The target is a TetR/AcrR family transcriptional regulator from Bacillales.

Target sequence: MKNLTNRQLQALETKNKLIDAALLVFAKKGYSATTTKDIAREAGVTDGLIYHYFKSKEDLLWAVIDKHTLNHELSKIAADAGTNEPVETILIRMIHSLFDLLHEKAGLIVMFFGESQRNAAVRERLAQLIQQGTQIFYQLLSERMDAQELYLKIAIRNLLTSLVMYFLTDDRYNNDVNQRKEYIKTTVHQFLKMFN

Starting binder sequence: SEDDEEDARLVYLMASLRDFQNALVAIYTAAASKSEKLVEEALEEFAKLDLILQQAALADVRLFLKKTGGRNKKAVRIAEKMEEIVEAQQ

Backbone model:
């Protein structure tokens, strides 16, 4: 990357190392139980170094969330959908990929949802991410389905909400591939019936 | 102080990371849509990024195109427009 000084590059690399360490500790211990000393230990740095880069544990939480949102990967999957590909096929594939991402980042997802219940700023960020996720699906589906905008947007939000709740309350713990396949297939079928 | 200036600059870099992520989501969402309005909006968001983040976003799209064999022709065209914007900054 051309226009960074060596000092700026080193600072960015150090900041990213701290973000990666924070992800691991937040996912293991939860946000409230994590200290900056825990994160420093994980990163192999001094406690004081964290405060050079982040004003607070909350600022570090933002950096972790912003680096690891699911919507970047979901948008790429949507962009790889074929123009003539059946909507049901696209949805099933995207939702399987969503579950793969949820399992990969399970600790962060659980921590983020839990913290959103006691922290208004975290809740606001979660709402923004849900709206962005809804928009990804809406832009993909609106051209492939004959549906009114409001109805489709609400149906998508309901679909995404139900999928995440199934993950959090069942799929995360049971990890039953056959049950997941049947749940996804049935849920997509029900979703599409609303627009026929 | 110098430490305070460095801290402010690093907060700026992390704020730019959110803008970077949002710009990429907008780009891929536009690539998945027939809407030319979405393309224009995505490129406007991309153009607001610092050059370093523009180069990183372009690299992400180029890798996507390589992995998918350039199948999404709209994404190819968007990447060409991104290249033009980056070249104009240099």
């Amino acid at each position: 990357m051309k226009n960074l000084t060596n000092r700026q590059l080193q600072a960015l690399e150090t900041k990213n190392k701290l973000i990666d360490a924070a992800l691991l500790v937040f996912a293991k211990k939860g946000y409230s139980a994590t200290t900056t000393k825990d994160i420093a230990r994980e990163a192999g740095v001094t406690d004081g170094l964290i405060y050079h880069y982040f004003k607070s544990k909350e600022d570090l939480l933002w950096a972790v969330i912003d680096k690891h949102t699911l919507n970047h990967e979901l948008s790429k999957i949507a962009a790889d959908a074929g123009t003539n590909e059946p909507v049901e096929t696209i949805l099933i594939r995207m939702i399987h990929s969503l579950f793969d991402l949820l399992h990969e980042k399970a600790g962060l997802i659980v921590m983020f949802f839990g913290e959103s219940q006691r922290n208004a700023a975290v809740r606001e960020r979660l709402a923004q991410l849900i709206q962005q996720g809804t928009q990804i699906f809406y832009q993909l589906l609106s051209e492939r389905m004959d549906a009114q905008e409001l109805y489709l947007k609400i149906a998508i939000r309901n679909l995404l909400t139900s999928l995440v709740m199934y993950f959090l309350t069942d799929d995360r713990y049971n990890n039953d591939v056959n049950q997941r396949k049947e749940y996804i297939k049935t849920t997509v079928h029900q979703f599409l019936k609303m627009f026929n | 102080s110098e430490d305070d200036e460095e801290d402010a600059r690093l907060v700026y870099l992390m704020a730019s990371l959110r803008d970077f992520q949002n710009a990429l989501v907008a780009i891929y969402t536009a690539a998945a849509s027939k809407s030319e309005k979405l393309v224009e909006e995505a490129l406007e968001e991309f153009a607001k990024l610092d050059l370093i983040l523009q180069q990183a976003a372009l690299a992400d799209v180029r890798l996507f195109l390589k992995k998918t064999g350039g199948r999404n022709k709209k994404a190819v065209r968007i990447a060409e427009k991104m290249e033009e914007i980056v070249e104009a900054q240099q």

All structures and binding effects here are computed estimates that experiments would have to confirm.

What is the predicted effect of L13Y and K34H on binding?

Result: Positive. In the binder's first helix, L13 makes no steady contact, whereas Y13 lies against the target's L9, L12 and E13 and forms a backbone hydrogen bond to N16. Loop residue H34 keeps the lysine's contacts with target E143 and adds a hydrogen bond, while binder S33 loses its own. Either change could explain the gain, and both are carried forward in the incumbent, the best design so far.

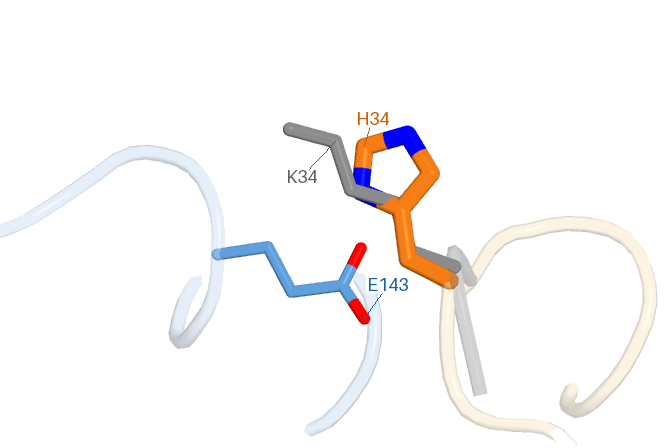
K34H beside target E143, with the old side chain gray, the new one orange and target residues blue. These views use one predicted model apiece and draw its polar contacts as dashes; the discussion ignores those that don't recur across predictions.

Is D7V with I52A a predicted upgrade over the incumbent?

Result: No, it is a large downgrade. Shortening I52, in the fourth helix, removes its contact with target L4. First-helix D7 only grazes target M1, but V7 meets F113 and L168 as the binder shifts. These new hydrophobic contacts apparently cannot offset the losses, which include the salt bridge from binder R18 to target D66.

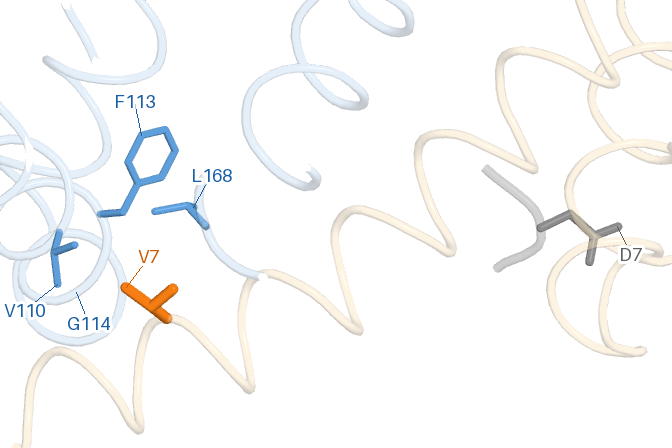
D7V near target F113 and L168, with the old binder laid onto the new pose.

Would L10A and D60F be expected to disrupt binding?

Result: Yes, severely. The variant has no reliable placement on the target. In the incumbent, first-helix L10 brushes target L4, while fourth-helix D60 hydrogen-bonds to target H72 and forms a salt bridge with K76. Phenylalanine can do neither and may be too bulky here, though the shortened leucine could also be responsible.

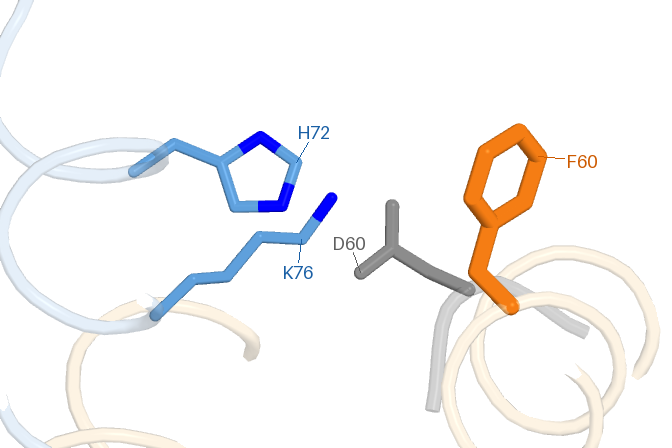
D60F near target H72 and K76, overlaid on the incumbent's pose.

Is the A32S, R71L variant predicted to bind worse than the incumbent?

Result: Yes, worse. In the second helix, S32 rests against target A78 just as alanine does. Loop residue R71, however, forms a salt bridge with target D80, and the uncharged leucine finds no lasting partner. The lost charge pair is the likelier cause, although the round does not separate the changes.

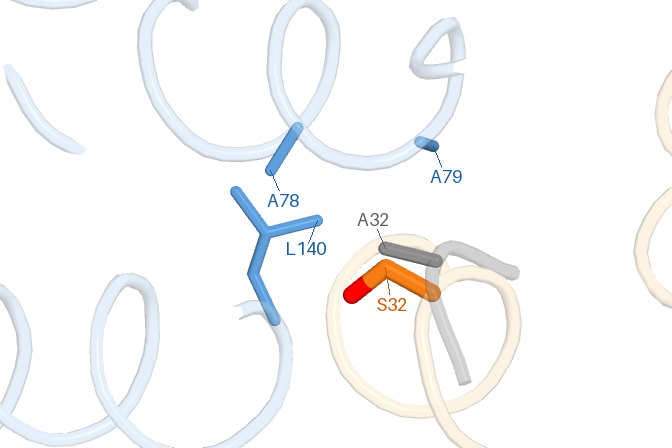
A32S beside target A78, A79 and L140.

How would you characterise the modelled effect of D3S and R18W on binding?

Result: Strongly unfavourable. Position 3, in the first helix, stays clear of the target either way. Second-helix R18 forms a salt bridge with target D66, despite lying near the like-charged R125. Tryptophan touches both, reaches Q128 and L129 and makes a backbone hydrogen bond to D66, but the bridge is gone. Charge pairing may matter more here than contact area.

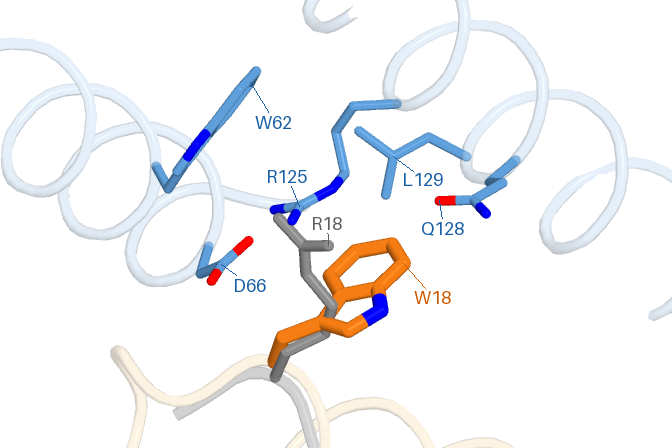
R18W among target D66, R125, Q128 and L129.

Were the binder to carry D3N and A15E, how would it be expected to fare?

Result: Likely worse than the incumbent. Position 3 again has no steady contact. A15, also in the first helix, sits at the edge of target D66 and K67, and glutamate loses even that light touch. Repulsion from D66 is possible, but the contacts explain little.

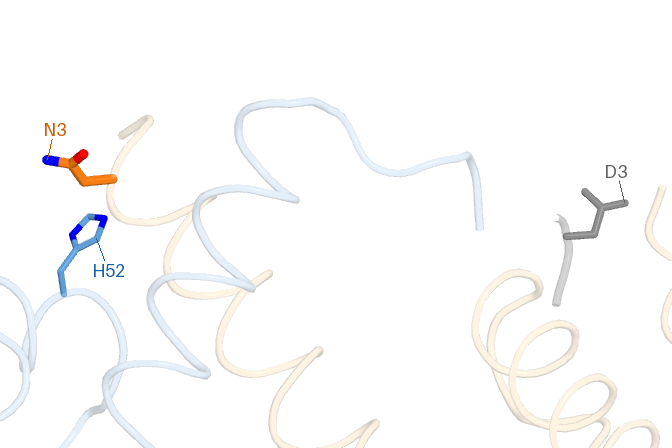
D3N and target H52, with the old binder laid onto the new pose.

What is the computed effect of S33R and Q55Y on binding?

Result: Negative, and heavily so. No dependable complex emerges. The incumbent's loop residue S33 skims target Q139 and E143, while fourth-helix Q55 leans on target M1 and hydrogen-bonds to its backbone. Both replacements are larger and might crowd these sites, but neither can be singled out.

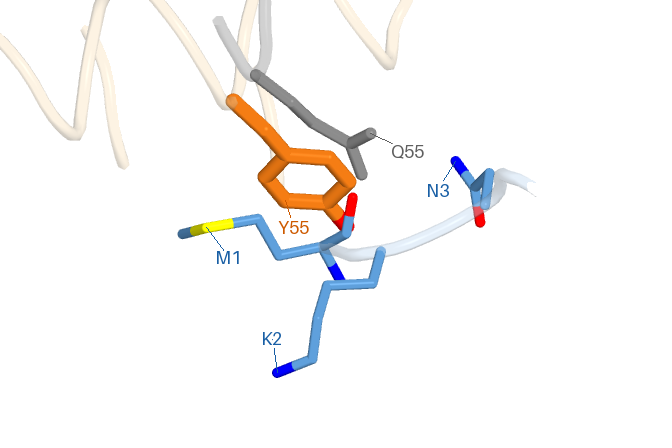
Q55Y near target M1, K2 and N3, overlaid on the incumbent's pose.

Do R18Y and F64Y together make a predicted upgrade?

Result: No, a downgrade. Y18 still touches target D66, but without the salt bridge or the contact with R125. In the fourth helix, F64 covers target K76, A79 and D80; tyrosine adds a hydrogen bond to D80 but leaves A79. Binder Y28 also loses target A79, and binder T68 loses D80. The new hydrogen bonds, including one from binder Q21 to the D66 backbone, seem insufficient compensation.

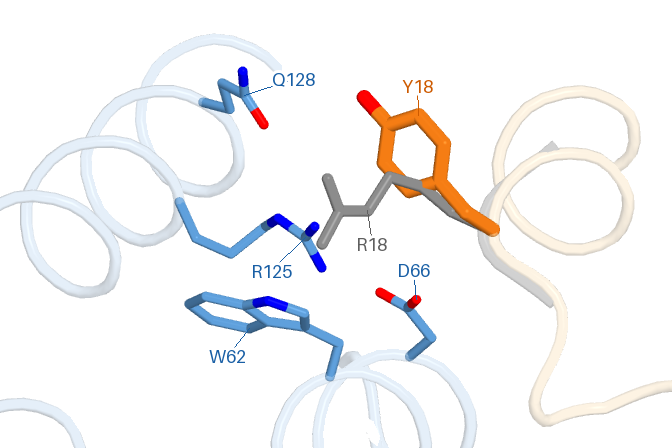
R18Y among target W62, D66, R125 and Q128.

Are A15D and N72Q predicted to disrupt binding?

Result: Yes, binding suffers. Like glutamate, aspartate at position 15 makes no stable contact, suggesting that acids suit this spot poorly. Loop residue N72 hydrogen-bonds to the backbone of target A79, whereas the longer glutamine bonds to the backbone of D80 and rests against that residue. Whether this switch costs anything is unclear.

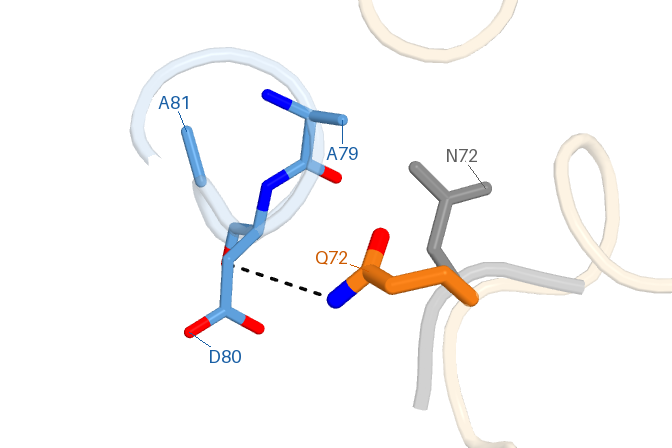
N72Q beside target A79, D80 and A81.

Is the E6I, Y28T variant expected to bind worse than the incumbent?

Result: Yes, far worse. Its position on the target becomes uncertain. First-helix E6 has no steady contact to lose, but second-helix Y28 spreads across target H72, S75, K76 and A79. Threonine is probably too short to cover that stretch of helix, making it the stronger suspect.

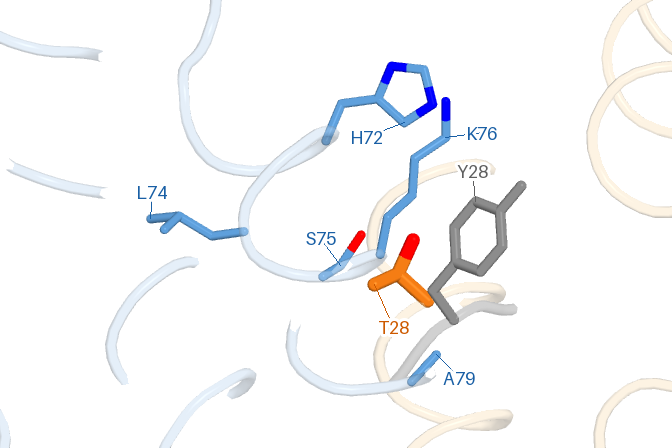
Y28T near target H72, S75, K76 and A79, overlaid on the incumbent's pose.

How do R18H and A32E affect predicted binding?

Result: Very unfavourably. The prediction settles on no convincing arrangement. Histidine, shorter than arginine and mostly neutral, is a poor substitute in the salt bridge to target D66. Glutamate puts bulk and charge where the binder's alanine meets target A78. Either could be damaging.

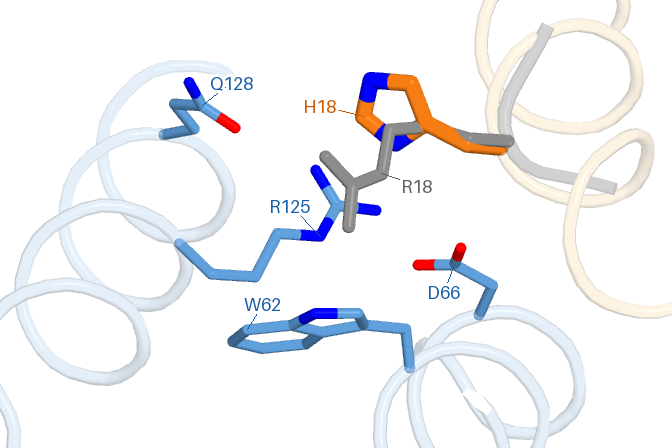
R18H near target D66 and R125, overlaid on the incumbent's pose.

With Q55S and F64L, how would the binder be predicted to fare?

Result: Likely much worse than the incumbent. It cannot be placed with confidence. Serine may fall short of target M1, which Q55 reaches, and leucine lacks the broad ring that F64 lays over target K76, A79 and D80. Hydrophobic character alone may not suffice at position 64.

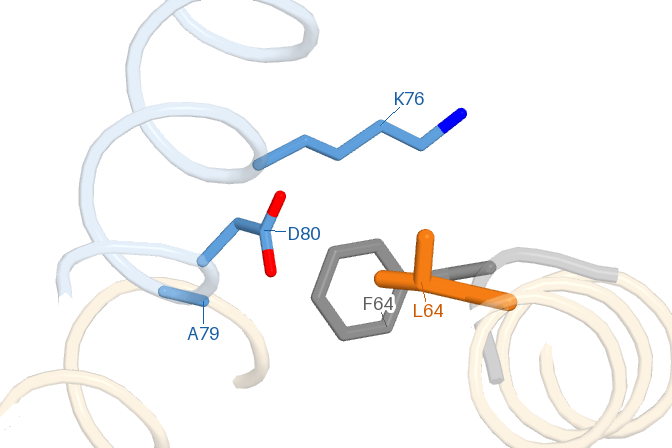
F64L near target K76, A79 and D80, overlaid on the incumbent's pose.

What word sums up the predicted effect of Y28I and Q55L on binding?

Result: Negative, by a wide margin. Again there is no trustworthy bound structure. Isoleucine lacks tyrosine's reach along the target helix from H72 to A79, and leucine's side chain cannot hydrogen-bond to the backbone of target M1. Both positions have appeared in earlier setbacks, so the blame stays unresolved.

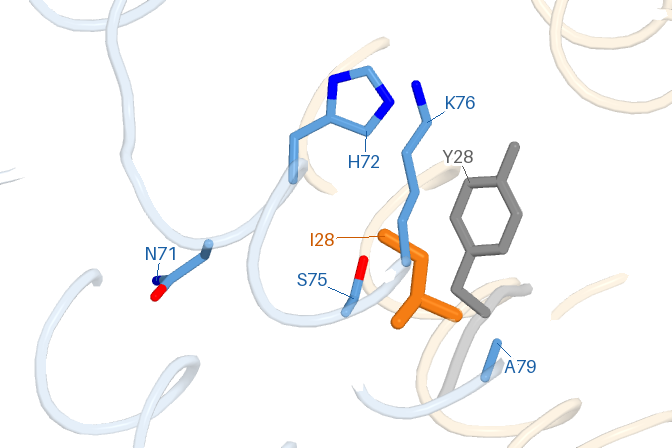
Y28I near target H72, S75, K76 and A79, overlaid on the incumbent's pose.

Is Y13V with N22T an upgrade for modelled binding?

Result: No, it is a steep downgrade. Valine gives up the tyrosine's contacts with target L9, L12, E13 and N16. In the second helix, N22 hydrogen-bonds to target Q132, which threonine only just reaches. Both replacements appear too short for their sites.

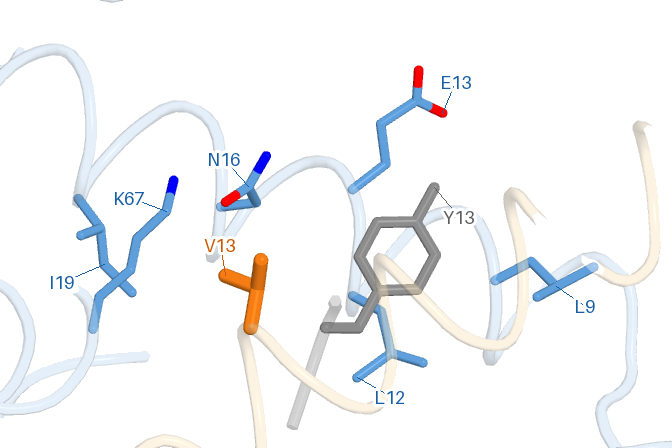
Y13V near target L9, L12, E13 and N16.

Would Y13R and Y28N disrupt binding in the prediction?

Result: Yes, it is weakened. Arginine is long yet makes none of Y13's contacts, suggesting that the ring matters. N28 hydrogen-bonds to target S75 and touches K76, but abandons H72 and A79. The binder shifts, and its S33 regains the hydrogen bond to target E143, apparently without making up for the missing rings.

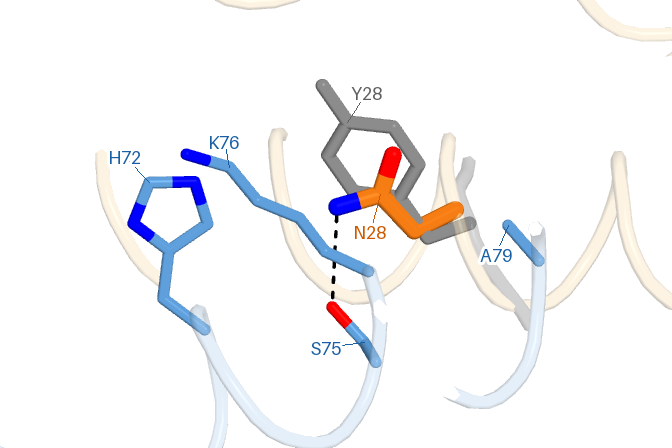
Y28N beside target H72, S75, K76 and A79.

Is the A15L, D60A variant computed to bind worse than the incumbent?

Result: No, it is better. Where A15 makes only glancing contact, leucine settles against target K67 and H72, plausibly using lysine's hydrocarbon stem and histidine's ring. A60 gives up the hydrogen bond to target H72 and the salt bridge to K76, so those are dispensable alongside L15. Binder L10 gains contact with target L9, and binder S16 with K67, while binder Q21 moves its hydrogen bond from H72 to the D66 backbone. Both changes enter the incumbent, their separate contributions unknown.

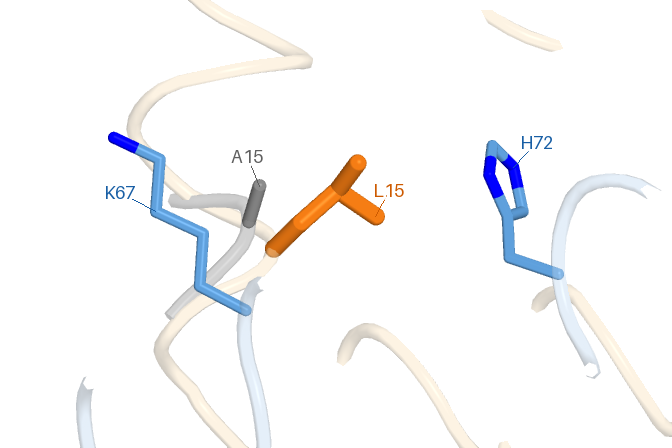
A15L beside target K67 and H72.

How would you describe the predicted effect of Y13N and L15K on binding?

Result: Highly unfavourable. N13 loses the tyrosine's hold on target L12, E13 and N16. K15 loses the leucine's contacts with target K67 and H72, perhaps because K67 repels it. The binder moves, and its L10 comes away from target M1, L4 and L9.

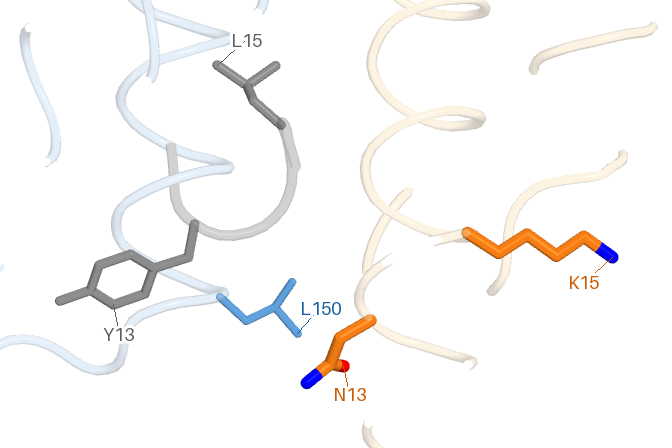
Y13N and L15K with target L150, the old binder laid onto the new pose.

Were the binder to carry A32P and N72S, what would the prediction be?

Result: Likely far worse than the incumbent. No well-defined binding mode remains. Proline may distort the second helix where A32 meets target A78, and serine may be too short for N72's hydrogen bond to the backbone of target A79.

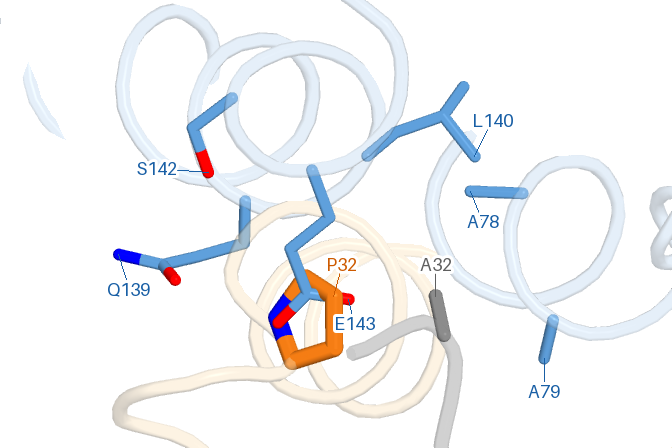
A32P near target A78, A79 and L140, overlaid on the incumbent's pose.

The best design overall carries L13Y, A15L, K34H and D60A. It is predicted to bind far better than the start, with a confidently modelled interface.

Final sequence: SEDDEEDARLVYYMLSLRDFQNALVAIYTAAASHSEKLVEEALEEFAKLDLILQQAALAAVRLFLKKTGGRNKKAVRIAEKMEEIVEAQQ

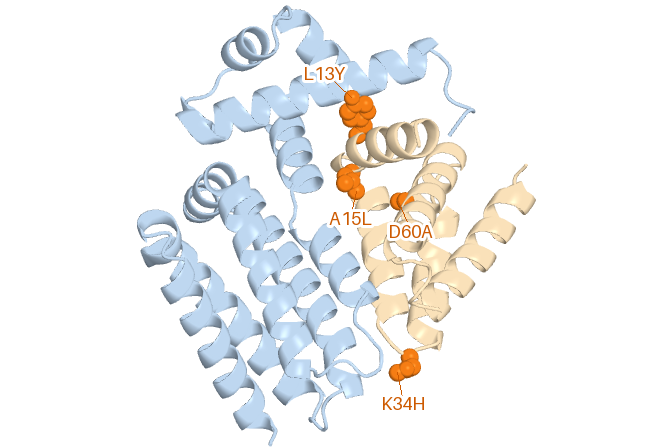
The final complex, with the target pale blue, the binder pale orange and side chains that differ from the start as orange spheres.

What does this target want from a binder?

The predictions favour aromatic rings on the target's helices: binder Y13 against L12, E13 and N16, Y28 along H72 to A79, and F64 over K76, A79 and D80. They also favour hydrophobic L15 against target K67 and H72, I52 against L4, and small residues at 32 and, alongside L15, at 60. Binder V25, never varied, sits centrally among target N71, H72, Q132 and I136.

The favoured polar pairings are salt bridges from binder R18 and R71 to target D66 and D80, and hydrogen bonds from binder N22, H34, Q55 and N72 to target Q132, E143, N3 and the A79 backbone, respectively.

The predictions argue against removing those rings, replacing R18 with an aromatic, putting a charge at 15, or placing glutamate or proline at 32. Because every change comes paired with another, these preferences for individual positions remain inferences.